A phenylalanine on one of the target's helices stood out at this site, with the binder's own helix gathered around it. The target was the catalytic domain of an S9 prolyl oligopeptidase family protein from Chloroflexota, and the binder was a 71-residue miniprotein. All structures here were computed, and the binding outcomes were judged from those models rather than measured.

Target sequence: MYSGLCLSIKGYADLKDVLAGAEFLKGLDYVDADNLGITGTSYGGIMSMCAVCFAPGSFQAAAPMSGYADWPELRHEVELRHLKLMDHEFGPYEQNSEAWRRSSPIYTVGNATTPCFVLHGEGDEPRSNASRAFVHRMRQHYKTVRYKTYLNEGYYVRSTENLRQMFTDVADFFDYYLKG

Starting binder: MNKEELAEIFIEIYEIAKKAVKKPKFISFTILLPNPVAKKPMARVIYVDEDGEIEKKIIYYDEEKKEYVIN

Co-folded model of the target and the binder:
């Protein structure tokens, strides 16, 4: 049997890299160590959600774009090769469903302390449902969360005008929640 | 730094990441914004290269070049 460490480490190992990057940045002379934000797209959106749920307090504001937080549900959205990778990371789902759930950010939102602004392209169905589910779960736990979709956008934002709007929206969010 | 300046920095970082990866699958950012002293966000970029390998790079402000660079 692979150790539980192996089954959950890829998400955890990548989160460790994100947190190590945060620690490196806290050492820079222009950084307020208690006033960090995180944003990112795709896997970076996933890592933003993981940071909120598994490392509360590490960031003071988070803006996950096109993220995912429910590993059992992700099984239905990935190619076979990625499904095999997930089976390797978490063990086959049928025998390891609890480990899959415990490793999913959506089932640990009760730990969250960080305000979140969740963003997704409106046309990225069914993956946009993943963002809605995360937002819904956060609200059920009385957490601070905003949600915005962008019309005529898919997984990646393609139009220059929507890109500017998304980053302006994120900057507005950070300006409000990060002390300045 | 006002909100418009910050948004433009995010866009610059995003465009640098897109140029660095010919077939990007995903981009992740770690942004540091202490408002009175925050000058230069830093980003971590993760992507899958054409051989299927995961690559990790950092975008940061180079004080000598006075521009964002990727490493």
């Amino acid at each position: 049997m692979y150790s539980g460490l192996c089954l959950s480490i890829k998400g955890y190992a990548d989160l460790k890299d994100v947190l190590a990057g945060a620690e490196f940045l806290k050492g820079l002379d222009y950084v307020d160590a208690d006033n960090l934000g995180i944003t990112g797209t795709s896997y970076g959106g996933i890592m933003s959600m993981c940071a909120v749920c598994f490392a509360p307090g590490s960031f003071q504001a988070a803006a996950p774009m096109s993220g995912y937080a429910d590993w059992p549900e992700l099984r239905h959205e990935v190619e076979l090769r990625h499904l095999k990778l997930m089976d390797h990371e978490f063990g086959p789902y049928e025998q390891n469903s609890e480990a899959w759930r415990r490793s999913s950010p959506i089932y640990t939102v009760g730990n969250a302390t960080t305000p979140c602004f969740v963003l997704h392209g409106e046309g990225d169905e069914p993956r946009s449902n993943a963002s809605r589910a995360f937002v819904h779960r956060m609200r059920q736990h009385y957490k601070t969360v905003r949600y915005k979709t962008y019309l005529n956008e898919g997984y990646y934002v393609r139009s220059t005008e929507n890109l500017r709007q998304m980053f302006t929206d994120v900057a507005d969010f950070f300006d409000y929640y990060l002390k300045g | 730094m006002n909100k418009e300046e910050l948004a433009e920095i995010f866009i610059e970082i995003y465009e640098i990441a897109k140029k660095a990866v010919k077939k990007p699958k995903f981009i992740s950012f770690t942004i540091l914004l202490p408002n009175p002293v925050a000058k230069k966000p830093m980003a971590r970029v993760i992507y899958v290269d054409e051989d299927g390998e995961i690559e990790k790079k950092i975008i940061y402000y180079d004080e000598e070049k006075k521009e964002y660079v990727i490493n």

That phenylalanine was the target's Phe167. Beside it, the binder's first strand ran along target residues Thr39 and Gly40. Each mutant was compared with the template, meaning the best design up to that point.

The first mutant had lysine in place of Ile27, a binder loop residue that grazed the target's Thr41 and Ser42. The change spared predicted affinity, and the template stayed. Lys27 lay against the target's Tyr12 and made a backbone hydrogen bond with its Tyr43, but also approached its Arg81, where like charges may have offset the gain.

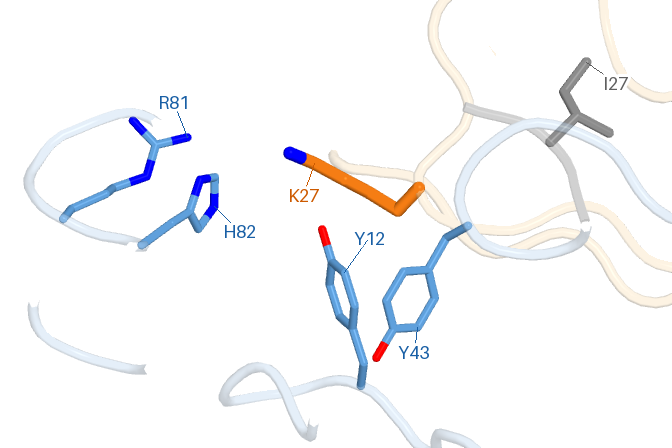
Lysine in place of Ile27 near target Tyr12, Tyr43, Arg81 and His82, with the old side chain gray, the new one orange and target residues blue. Throughout, dashed lines are the polar contacts of just the one model drawn; the description keeps to bonds found in a majority of the models.

Next came aspartate in place of Phe26, which had touched the target's Ser42 and hydrogen-bonded through its backbone to the target's Tyr156. Predicted binding was improved, and this became the template. Asp26 both rested against Tyr156 and hydrogen-bonded to it. A small polar side chain probably suited this loop, since tyrosine offers a hydroxyl as well as a ring.

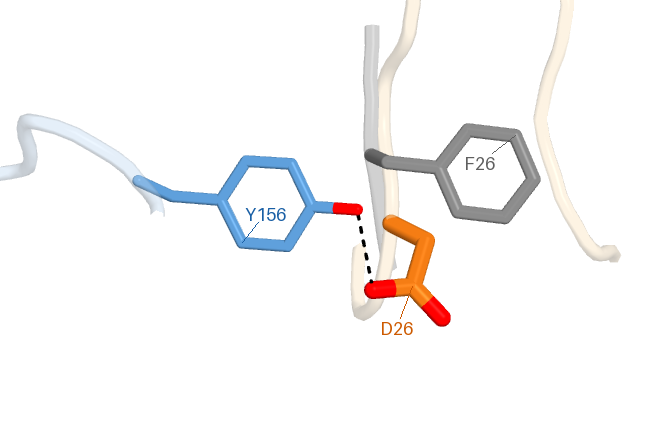
Aspartate in place of Phe26, beside target Tyr156.

One mutant combined phenylalanine in place of Tyr14 with isoleucine in place of Leu32. Tyr14 had touched the target's Leu163 and Phe167, and Leu32 its Gly21, Leu25, Ile38 and Phe59. The modelled comparison with the template was a tie, so neither was kept. Phe14 held the same partners, suggesting the hydroxyl mattered little, while Ile32 traded Gly21 and Ile38 for the target's Val18 within the same greasy patch.

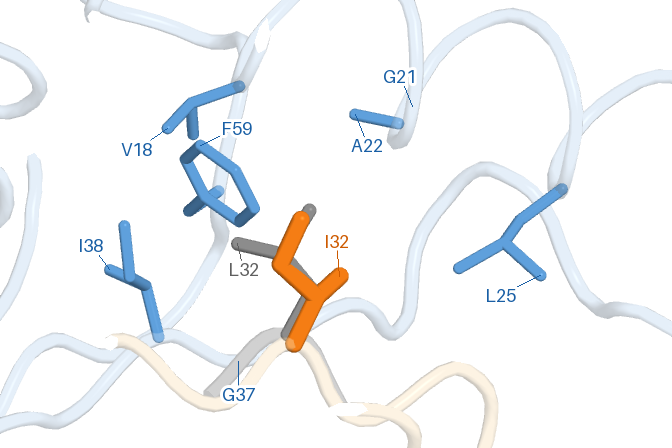
Isoleucine in place of Leu32, among target Val18, Gly21, Leu25, Ile38 and Phe59.

Glycine in place of Phe10 was paired with leucine in place of Lys39. From the binder's helix, Phe10 had contacted the target's Phe167, Ala171 and Phe174, while Lys39 had leaned on the target's Tyr30. The pair compromised predicted affinity and was dropped. The complex could not be modelled reliably. Glycine removes a hydrophobic side chain and tends to destabilize helices, making it the likelier culprit, though it was not tested alone.

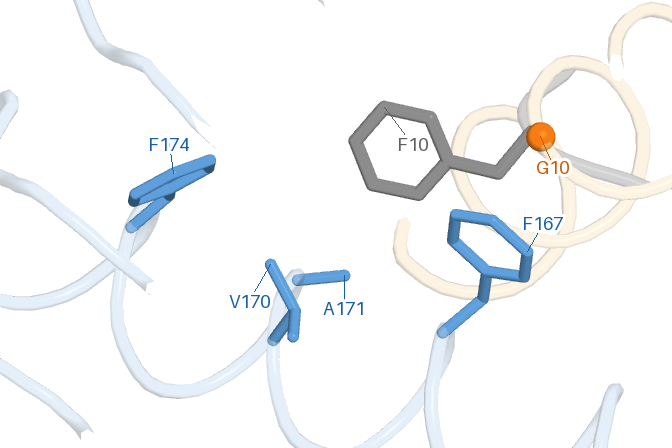
The site of glycine in place of Phe10, with target Phe167, Val170, Ala171 and Phe174.

Another mutant put leucine in place of that same Phe10 and phenylalanine in place of Ile11, which had touched the target's Arg164 and Phe167. Binding was predicted to improve, and both changes entered the template. Leu10 retained only Phe167, while Phe11 kept the old partners and added the target's Leu163. Moving the ring one position along may have fitted the target helix better. The binder's Ser28 also swapped hydrogen bonds for packing contacts, so the cause could not be narrowed down.

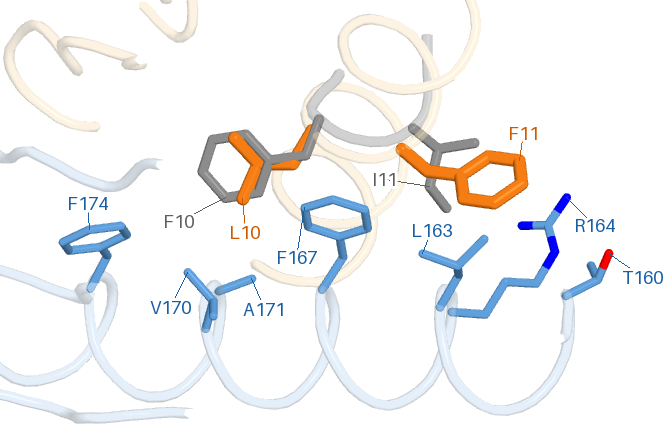
Leucine in place of Phe10 and phenylalanine in place of Ile11, facing target Leu163, Arg164, Phe167, Ala171 and Phe174.

Then came alanine in place of Leu10, together with leucine in place of Phe29. Leu10 had rested on the target's Phe167, and Phe29 on its Gly40 and Thr41, with a backbone hydrogen bond to the latter. The template held a large predicted advantage and stayed. No trustworthy binding arrangement emerged. Shrinking both side chains plausibly hollowed out the hydrophobic interface, but their separate costs were unknown.

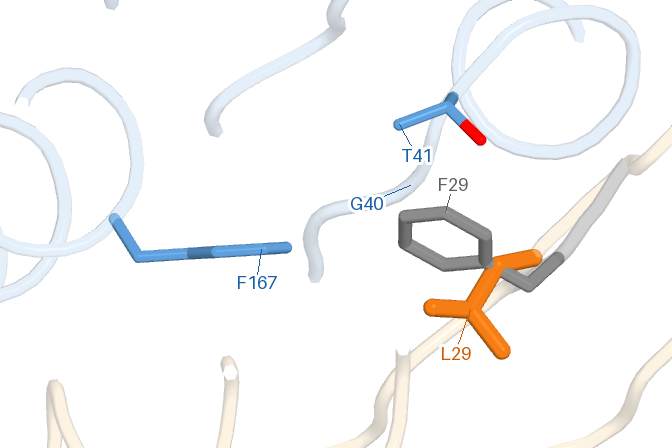
The site of leucine in place of Phe29, with target Gly40, Thr41 and Phe167.

Leucine in place of Pro24 altered a loop residue that only brushed the target's Tyr156. Computed affinity was spared, and the proline stayed. Leu24 reached the target's Arg158, but such a peripheral contact apparently added little.

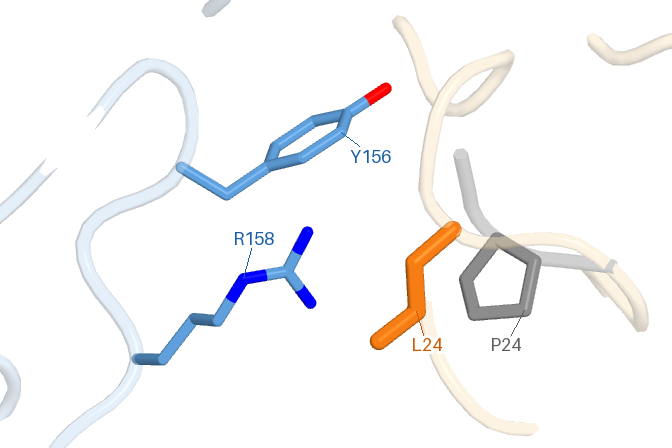
Leucine in place of Pro24, near target Tyr156 and Arg158.

The following mutant carried asparagine in place of Leu33, a strand residue that had touched the target's Gly37 and Phe174 and shared a backbone hydrogen bond with Gly37. Predicted binding was preserved, with no change of template. Asn33 kept that bond and touched the target's Leu25, while the binder's Pro34 took over contact with Gly37 and Phe174. The intact backbone pairing and the neighbor's help may explain why a polar residue was tolerated.

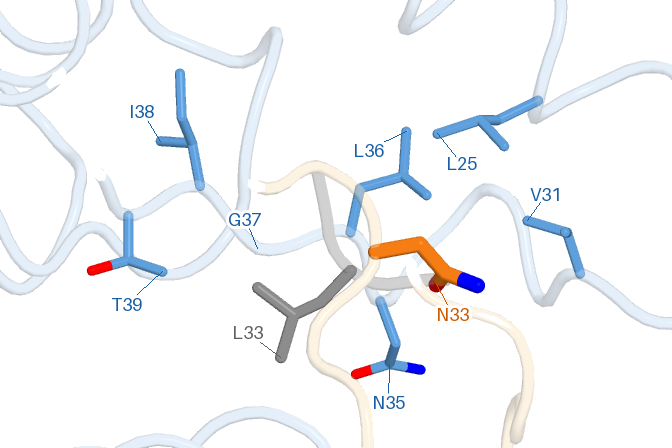
Asparagine in place of Leu33, with target Leu25, Leu36, Gly37 and Ile38.

Tryptophan in place of Phe11 came with asparagine in place of Ile31. Phe11 had contacted the target's Leu163, Arg164 and Phe167, and Ile31 had lain against its Thr39, bonded backbone to backbone. The prediction favored the template, which stayed. Trp11 added the target's Thr160, but Asn31 lost the hydrogen bond and scarcely reached Ile38 and Thr39. Asparagine is a poor strand former, so weaker pairing seemed a reasonable explanation, although the bulkier ring could also have contributed.

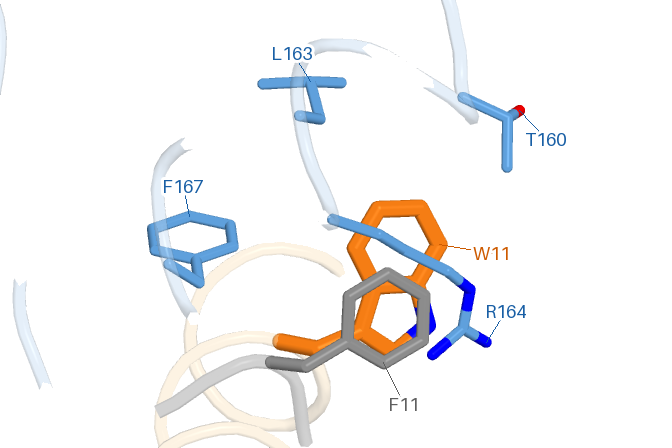
Tryptophan in place of Phe11, with target Thr160, Leu163, Arg164 and Phe167.

Alanine in place of Ile54 trimmed a side chain on the binder's third strand that had touched the target's Gly11 and Tyr12. The change was expected to spare affinity and was not adopted. Ala54 merely skimmed the target's Lys10, while the binder's Lys56 gained a salt bridge to the target's Asp17. Either the lost packing was minor or the new bridge made up for it.

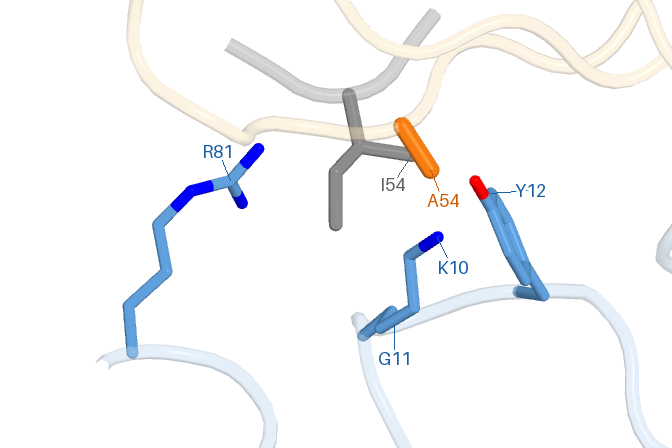
Alanine in place of Ile54, near target Lys10, Gly11, Tyr12 and Arg81.

Threonine in place of Ile27 returned to the loop, where the isoleucine now lay against the target's Tyr156 and made a backbone hydrogen bond to it. Modelled binding was preserved, and the template stood. Thr27 had only faint contact with the target's Tyr12, Ser42 and Tyr156, suggesting that little depended on the isoleucine's hold.

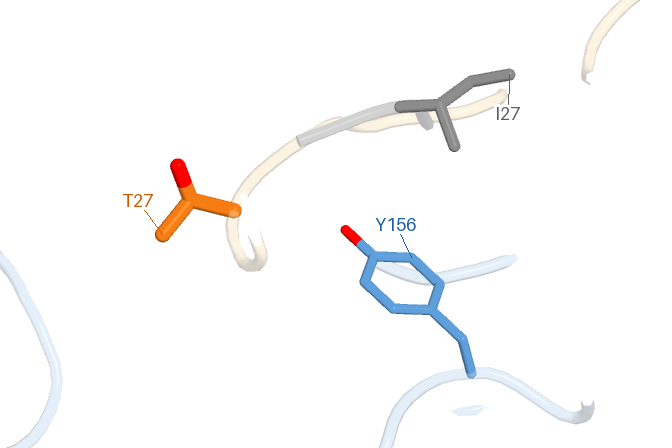
Threonine in place of Ile27, beside target Tyr156.

On the first strand, valine in place of Ile31 was combined with phenylalanine in place of Leu33. The old residues had paired with the target's Thr39 and Gly37, respectively, and Leu33 had also touched its Phe174. The template came out ahead in predicted binding and was retained. Both backbone bonds survived, and Phe33 even added Thr39, so the local contacts did not explain the loss. Farther off, the binder's Ile46 and Lys56 lost touch with the target's Tyr12, perhaps reflecting a shift in the fit.

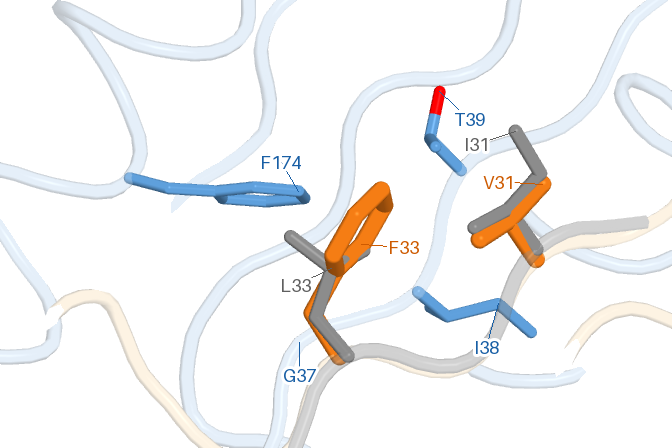
Valine in place of Ile31 and phenylalanine in place of Leu33, along target Gly37, Ile38, Thr39 and Phe174.

Threonine in place of Glu8 was tried with tyrosine in place of Leu33. Glu8 had formed a salt bridge with the target's Arg164, and Leu33 had its contacts with the target's Gly37 and Phe174. Together the changes compromised computed affinity, and neither was kept. Thr8 found no lasting partner, whereas Tyr33 kept the old contacts and added the target's Leu178. The missing salt bridge could have been responsible, but so could a ring at position 33, a feature shared with the previous mutant.

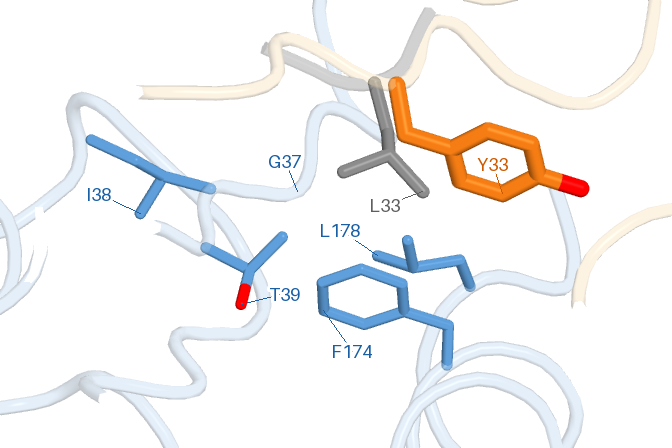
Tyrosine in place of Leu33, with target Gly37, Thr39, Phe174 and Leu178.

Lysine in place of Ile27 then reappeared, alongside lysine in place of Pro34. Ile27 had contacted and hydrogen-bonded to the target's Tyr156, and Pro34 had touched its Val31. Predicted binding was improved, and this became the template. Lys27 kept the hold on Tyr156 and added a backbone hydrogen bond to the target's Thr41. Lys34 lay along the target's Leu25 and Leu36 and hydrogen-bonded to the backbone of its Asp32, a job suited to a long side chain with a polar tip. The earlier tie with Lys27 alone pointed toward Lys34, but that was on another template, so the credit remained shared.

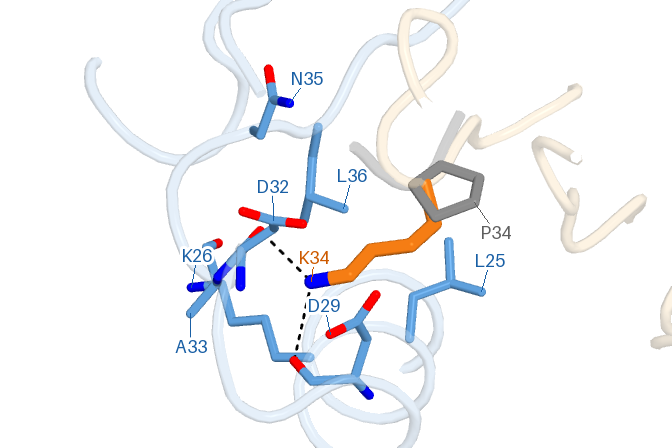
Lysine in place of Pro34, among target Leu25, Asp32, Ala33 and Leu36.

Threonine in place of Met42 changed a residue on the binder's second strand that had rested against the target's Leu28. The predicted advantage went to the mutant, which became the template. Thr42 hardly reached the target's Leu25 and Leu28, and no new contact accounted for the gain. Threonine favors strands, so it may have steadied the binder's sheet or relieved crowding.

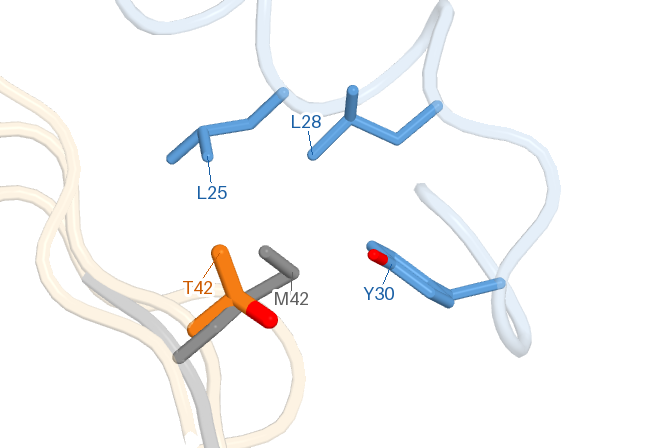
Threonine in place of Met42, near target Leu25, Leu28 and Tyr30.

Leucine in place of Lys25 altered a binder loop residue that was only lightly in touch with the target's Tyr156. The change compromised predicted affinity, and the lysine stayed. Leu25 had no consistent target contact, and the binder's Leu33 and Val37 lost packing against the target's Gly37 and Phe174, respectively. An exposed hydrophobic residue may have unsettled the loop, though the contacts gave no direct explanation.

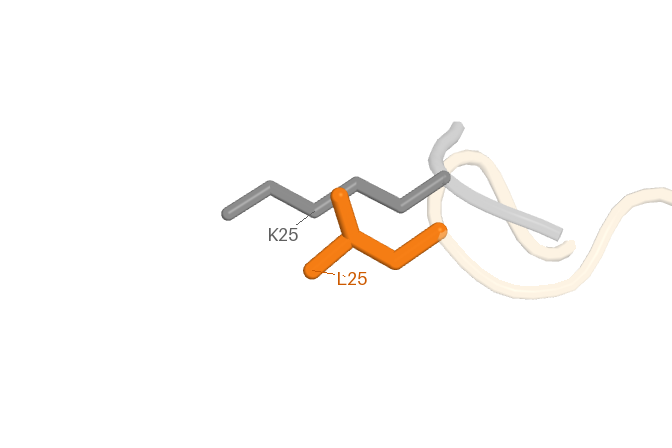
Leucine in place of Lys25, with no target residue close enough to be drawn.

The best design overall was therefore the Thr42 mutant, which also carried Leu10, Phe11, Asp26, Lys27 and Lys34. Its interface was modelled with confidence, and it was predicted to bind far better than the starting binder.

Final binder: MNKEELAEILFEIYEIAKKAVKKPKDKSFTILLKNPVAKKPTARVIYVDEDGEIEKKIIYYDEEKKEYVIN

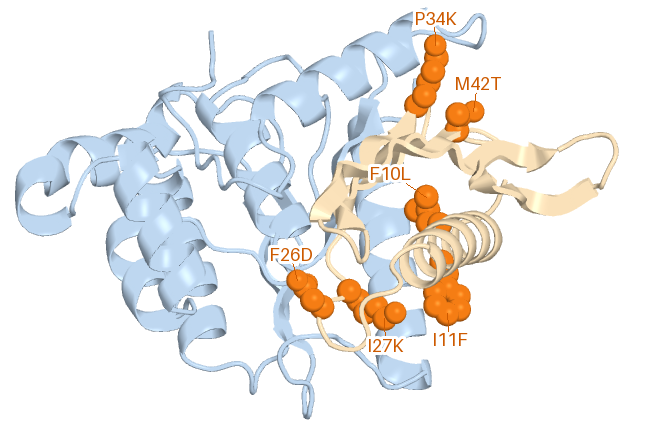
The whole final complex, with the target pale blue, the binder pale orange and side chains that differ from the start as orange spheres.

Taken together, the predictions favored substantial hydrophobic side chains at binder positions 10, 11 and 14, covering the target's Leu163, Phe167, Ala171 and Phe174. They also favored a strand whose backbone paired through Phe29, Ile31 and Leu33 with the target's Thr41, Thr39 and Gly37, with an aliphatic residue at 32 facing the target's Val18, Gly21, Ile38 and Phe59. Around that core, the preferred residues were aspartate at 26, lysines at 27 and 34 as a pair, and threonine at 42. Salt bridges from the binder's Lys3 and Lys56 to the target's Asp172 and Asp17 completed the modelled interface, while positions 24, 27 and 54 tolerated the single changes tried.

The clearest thing to avoid was leucine at 25. The predictions also went against mutants with glycine or alanine at 10, leucine at 29, tryptophan at 11, asparagine or valine at 31, a ring at 33 or threonine at 8, although each of those came with a second change that may have shared the blame.